# Shaping a minibinder against archaeal peptidyl-tRNA hydrolase

The starting design is a 78-residue minibinder with no reliably predicted placement on its target, an archaeal peptidyl-tRNA hydrolase.

Target sequence: MTQIDVTEVMKLVVVMRHDLGMSKGKIASQACHAAVACALDAEKNCPEAFAKWEACGRRVVILRADSLGELEDVLKRAPGKGVFASLMVDAGLTQVAPMTPTCVGLGPDTDMAIDEVTEGLRLF

Starting binder sequence: GPLTPNERRAKRLADMTVDMLDDDGRPVRFTGREMLQLILADPSDDKALRALLYAVSSIVGVISEAEYRRRMRALAAQ

Predicted structure:
Amino acid sequence: MTQIDVTEVMKLVVVMRHDLGMSKGKIASQACHAAVACALDAEKNCPEAFAKWEACGRRVVILRADSLGELEDVLKRAPGKGVFASLMVDAGLTQVAPMTPTCVGLGPDTDMAIDEVTEGLRLF
Amino acid sequence: GPLTPNERRAKRLADMTVDMLDDDGRPVRFTGREMLQLILADPSDDKALRALLYAVSSIVGVISEAEYRRRMRALAAQ
Repeated sequence: MTQIDVTEVMKLVVVMRHDLGMSKGKIASQACHAAVACALDAEKNCPEAFAKWEACGRRVVILRADSLGELEDVLKRAPGKGVFASLMVDAGLTQVAPMTPTCVGLGPDTDMAIDEVTEGLRLF
Repeated sequence: GPLTPNERRAKRLADMTVDMLDDDGRPVRFTGREMLQLILADPSDDKALRALLYAVSSIVGVISEAEYRRRMRALAAQ
């Protein structure tokens, strides 16, 4: 069905802290929130990129960060690569300080651009 | 009839494909619809986020309107 140039393969990435020990439902909830934030921003501000991402099947990939520092490094790299980033903060975590960063949503953007922001991270 | 803005957004979430690892460390691909099912089985302790995801799940037909109302009543009692 989808006919796209392979140089325009798009994805949306969520970099998720593994070190927080969140339950599977909470991980899923935070990932959905990040994906929605990124998709809504792209639909409003980058409609051509959004349309390409939809044509690529609305791919979302969840990657692992092992610390807050790794998450922050991703957030810092994204602007230099022109990749939209959205930090998710969960105020409801019972075992951590309020307003704990949990994940960063990236894109949607080309595989190349996202990979430069997330180099070295593995699947969650 | 045409979809409302919220119905369009919920459908877009439901139609996403999501890549992660399963419990055995093997790659697995879910739809957003399947991800909503995971959330419903192990819901967040953030009440506002839970309410949003119940609403999205009802809009896209993962849960019935009756089940949505039941879950919202239970959430309000907490």

All structures and binding changes here are computed predictions, not laboratory observations. Each candidate is built on, and compared with, the incumbent, the best design so far.

## 1. F30Y

The binder's F30 lies in strand 2, with no dependable contacts to assign. Would F30Y disrupt binding to the target?

No, it greatly enhances predicted binding, and this candidate becomes the incumbent. The binder now has a defined placement, but Y30 only grazes target K24, so its contacts do not explain the size of the gain.

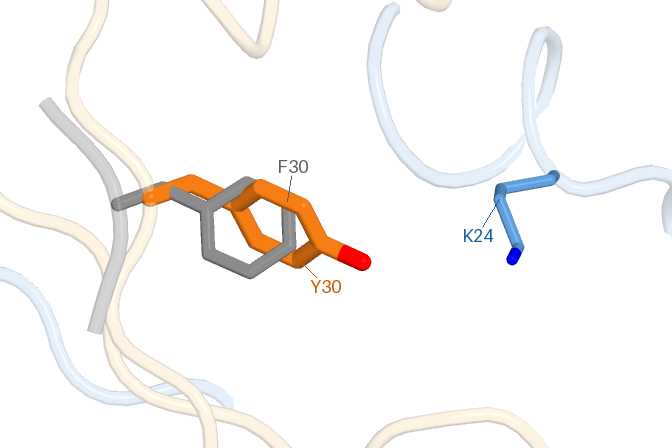
F30Y beside target K24, with the old side chain gray, the new one orange and target residues blue. Dashes in these pictures mark polar contacts in a single prediction; a bond that most other predictions lack is treated as absent in the text.

## 2. D15Y/I39Y

D15 in helix 1 brushes target G57 and R58, while I39 in helix 2 rests against target A28, S29 and C32. Does D15Y/I39Y represent an improvement?

No, a predicted regression, and the incumbent stays. Y15 lies against target R58, and Y39 against target G25 and S29. Binder L13 gains target V36, but binder L38 loses target K24. A ring at position 39 may displace helix 2, though neither substitution is tested alone.

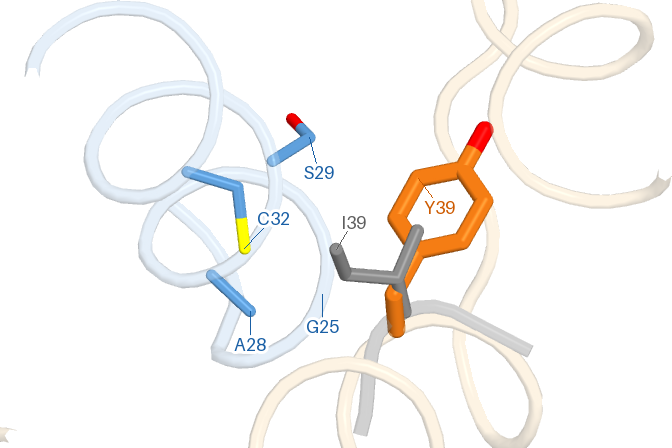
I39Y with target G25, A28, S29 and C32.

## 3. L13D

L13 in helix 1 sits against target C32. Does L13D hurt or help binding?

It hurts predicted binding badly and is discarded. No reliable placement remains, plausibly because burying a charge against a nonpolar patch is costly.

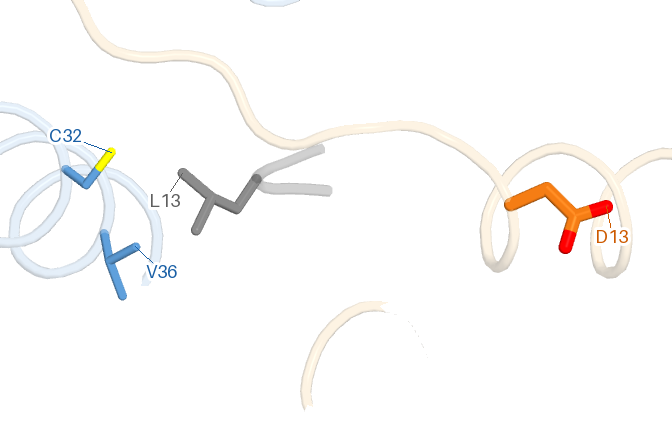
L13D overlaid on the incumbent's pose, with target C32 and V36.

## 4. L38I

L38 in helix 2 contacts target K24 and A28. Compared with the incumbent, does L38I improve binding?

Yes, predicted binding improves, and L38I is carried forward. I38 keeps the same partners, while binder L13 reaches target V36 and binder D42 settles against target G25, hydrogen-bonding to its backbone. Isoleucine's different branching may seat the binder more snugly.

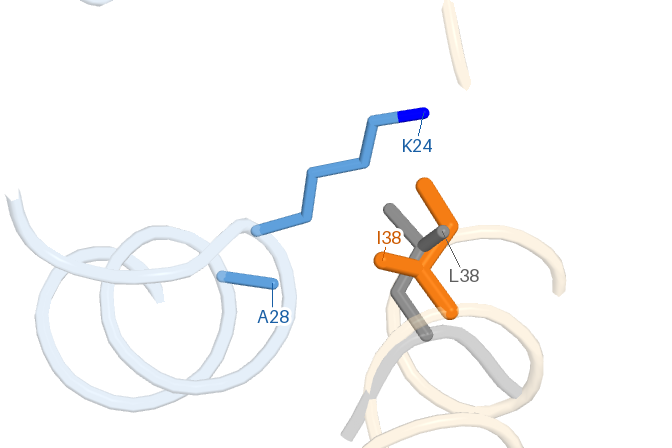
L38I with target K24 and A28.

## 5. M35F

M35 in helix 2 leans on target A28. Would M35F disrupt binding?

Yes, modelled binding is severely disrupted, so M35 stays. F35 reaches target A28, C32 and I62, but binder I38 loses target A28. The rigid ring probably wins its contacts at its neighbour's expense.

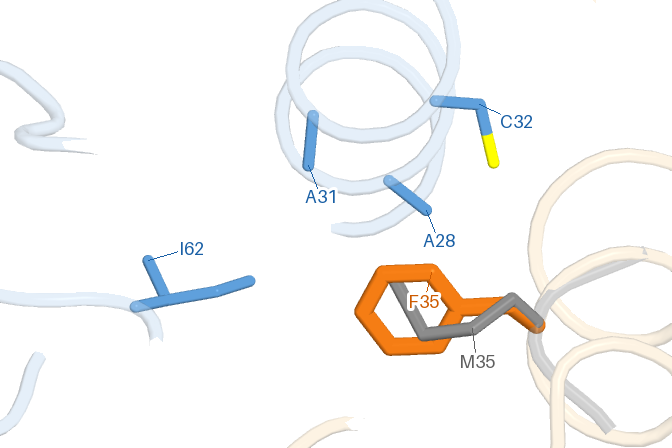
M35F with target A28, A31, C32 and I62.

## 6. M16Y/M20F

Loop residue M16 nestles among target A35, W53, R58 and V60, and M20 in strand 1 touches target I62. Is M16Y/M20F an improvement?

No, a large predicted regression, and both are dropped. The binder has no dependable placement. Aromatic rings may not fit where flexible methionines do, although either substitution could be responsible.

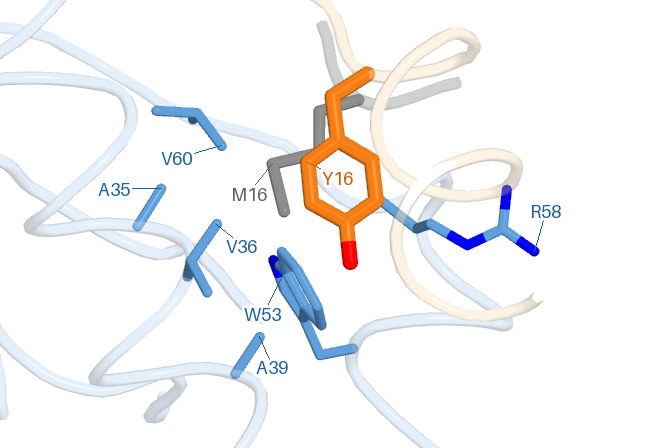
M16Y with target A35, V36, A39, W53, R58 and V60.

## 7. R12K

R12 in helix 1 forms salt bridges with target E43 and E54 and lies against target F50. Does R12K hurt or help?

Neither, by prediction, and the incumbent keeps R12. K12 pairs with target E43 and also contacts target A39, L40 and F50, while nearby contacts shift around target V36 and L40. Preserving a long, positive side chain seems to suffice.

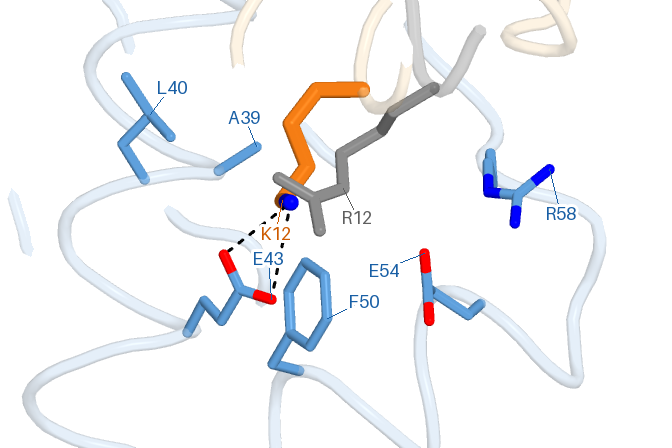
R12K with target A39, L40, E43, F50, E54 and R58.

## 8. M16V/P27N

M16 occupies the patch formed by target A35, W53, R58 and V60, while P27 in strand 2 skims target L123. Does M16V/P27N bind better than the incumbent?

No, predicted binding declines steeply, and the pair is discarded. The placement becomes uncertain. Valine may be too short where tyrosine was too bulky, but both come with a second substitution that clouds the inference.

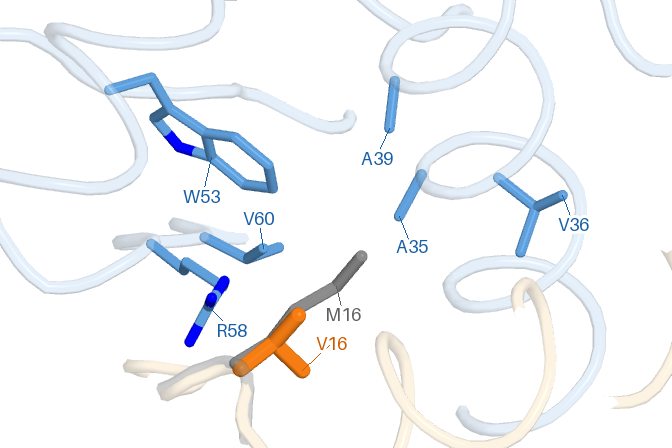
M16V with target A35, V36, A39, W53, R58 and V60.

## 9. D15W/I38T

D15 lightly touches target G57 and R58, and I38 presses on target K24 and A28. Would D15W/I38T disrupt binding?

Yes, computed binding suffers greatly, and the incumbent stands. W15 meets target R58, while T38 retains only target K24. New contacts from binder D45 to target T94 and binder L49 to target S29 do not compensate. Smaller, polar threonine may loosen helix 2, or tryptophan may be too large.

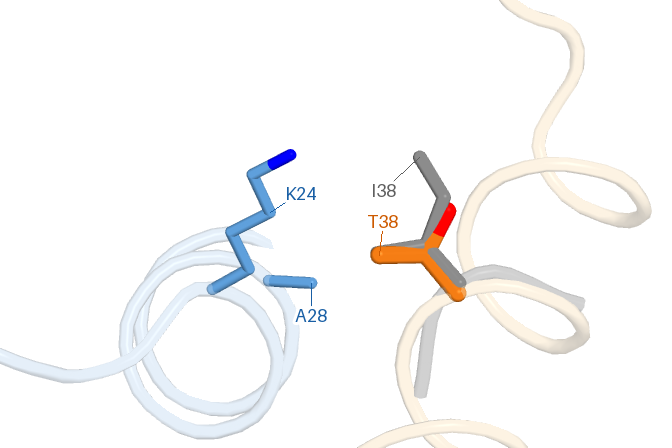
I38T with target K24 and A28.

## 10. R12S/D42S

R12 engages target E43, E54 and F50, while loop residue D42 hydrogen-bonds to target S23 and the backbone of target G25. Does R12S/D42S represent an improvement?

No, a large modelled regression, and neither is kept. S12 hydrogen-bonds to target R58, and S42 scarcely reaches target G25. The lost salt bridges and hydrogen bonds probably outweigh gains elsewhere, including a salt bridge from binder D45 to target K26.

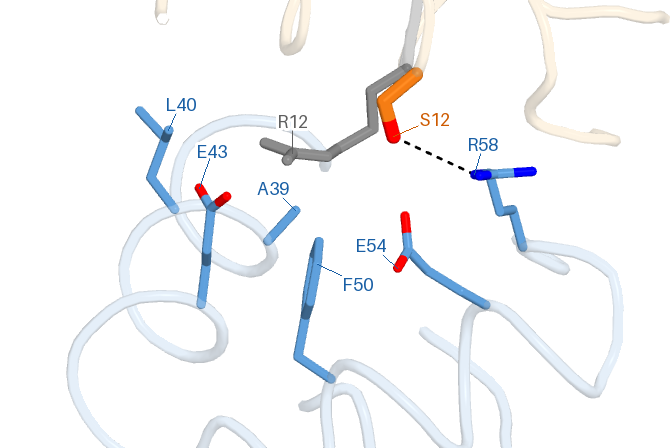
R12S with target A39, L40, E43, F50, E54 and R58.

## 11. D23I

Loop residue D23 forms a salt bridge with target K24. Does D23I hurt or help?

It hurts predicted binding severely, so D23 stays. The binder can no longer be placed with confidence, suggesting that this charge pair helps anchor it.

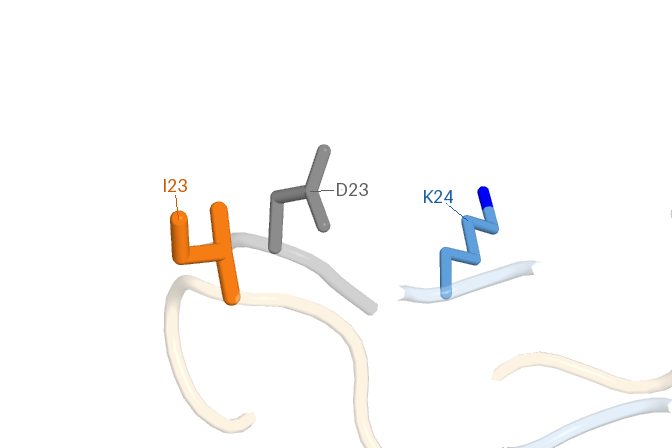
D23I with target K24.

## 12. D15A/I39V

D15 sits at the fringe of target G57 and R58, and I39 now contacts target A28 and S29. Against the incumbent, does D15A/I39V improve binding?

Yes, predicted binding improves, making this the new incumbent. A15 rests on target R58, and V39 keeps target A28 and S29. Binder R9 and M16 gain target V36, and binder M35 gains target C32, although R9 leaves target L40 and binder R12 loses its bridge to target E54. Smaller side chains may allow a closer fit, but neither substitution can claim the credit alone.

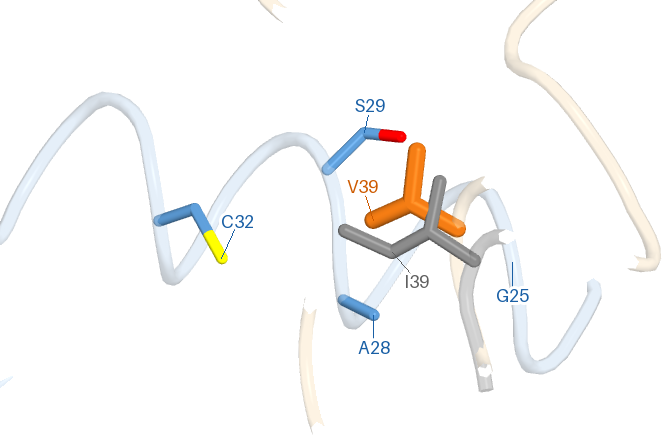
I39V with target G25, A28, S29 and C32.

## 13. R29Q

R29 in strand 2 lies near another positive charge, target R59. Would R29Q disrupt binding?

No, predicted binding looks essentially undisturbed, and the incumbent keeps R29. Q29 makes no lasting target contact, so the apparent repulsion probably costs little.

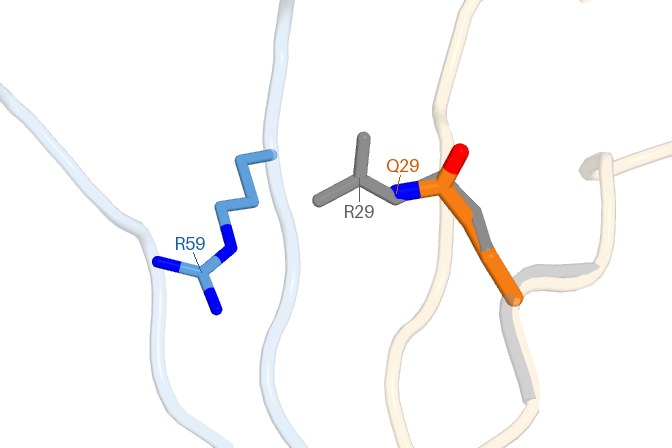
R29Q with target R59.

## 14. V39A/S44P

V39 rests on target A28 and S29, and loop residue S44 grazes target K26 and S29. Is V39A/S44P an improvement?

No, a large computed regression, and both are dropped. A39 keeps only target S29, P44 contacts target K26, and binder L49 and L53 lose target S29. Alanine may be too small, or proline may bend the loop and pull helix 3 away.

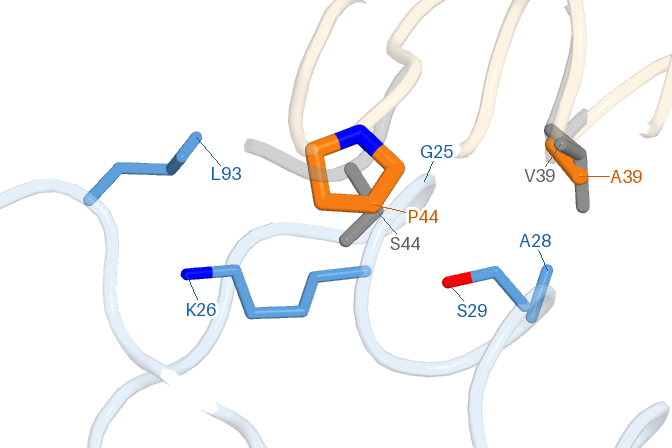
V39A/S44P with target G25, K26, A28, S29 and L93.

## 15. R8Y/D23Q

R8 in helix 1 lies on target L40 and pairs with target E43, while D23 pairs with target K24. Does R8Y/D23Q hurt or help?

It hurts modelled binding greatly, leaving the incumbent unchanged. Y8 only brushes target L40 and E43, and Q23 finds no steady partner. Losing the salt bridges is the likely cause, consistent with D23I.

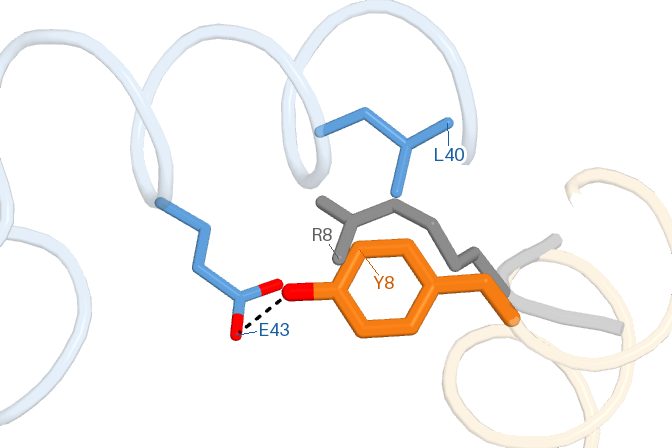
R8Y with target L40 and E43.

## 16. T17R/D46M

T17 in strand 1 makes backbone hydrogen bonds with target R58 and V60. Loop residue D46 touches target A91 and hydrogen-bonds to its backbone, near the like-charged target D90. Does T17R/D46M bind better than the incumbent?

No, predicted binding declines sharply, and neither is kept. No trustworthy placement emerges. Arginine may crowd the paired strands, or methionine may cost the loop its hydrogen bond.

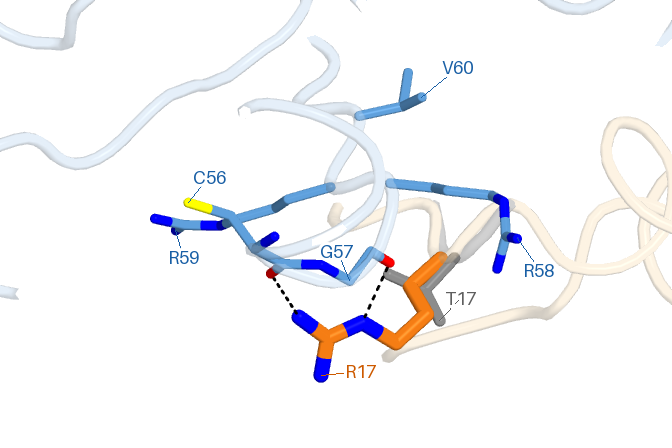
T17R with target C56, G57, R58, R59 and V60.

## What the target wants

The best design is candidate 12, carrying D15A/F30Y/L38I/I39V. It has a confidently modelled interface and is predicted to bind far better than the start.

Final binder sequence: GPLTPNERRAKRLAAMTVDMLDDDGRPVRYTGREMLQIVLADPSDDKALRALLYAVSSIVGVISEAEYRRRMRALAAQ

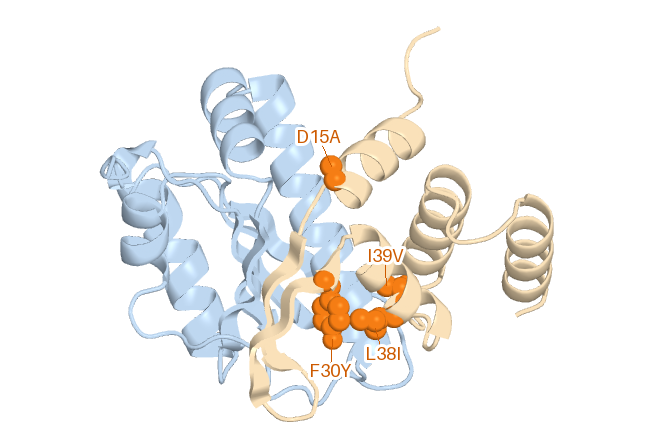
The final complex, with the target pale blue, the binder pale orange and side chains that differ from the start as orange spheres.

The predictions favor a binder strand whose T17, D19 and L21 pair with the backbone of target R58, V60, I62 and F124. Beside it, they favor fitted nonpolar side chains against the target's helical face: leucine at binder position 13, flexible methionines at 16 and 35, isoleucine at 38 and valine at 39, accompanied by a small alanine at 15. Tyrosine at 30 is strongly favored despite little direct contact.

Around this core, they favor positive side chains at binder positions 8 and 12 facing target E43, aspartate at 23 facing target K24, and aspartate at 42 hydrogen-bonding to target S23 and G25. The preferences at binder positions 8, 15, 16, 39 and 42 rest on paired substitutions and are less certain.

The predictions argue against aromatic rings in the snug aliphatic sites, charged or polar groups in the core, and removing the salt bridges to target K24 and E43. Extra contacts at one position are no guarantee of a better design when its neighbours lose theirs.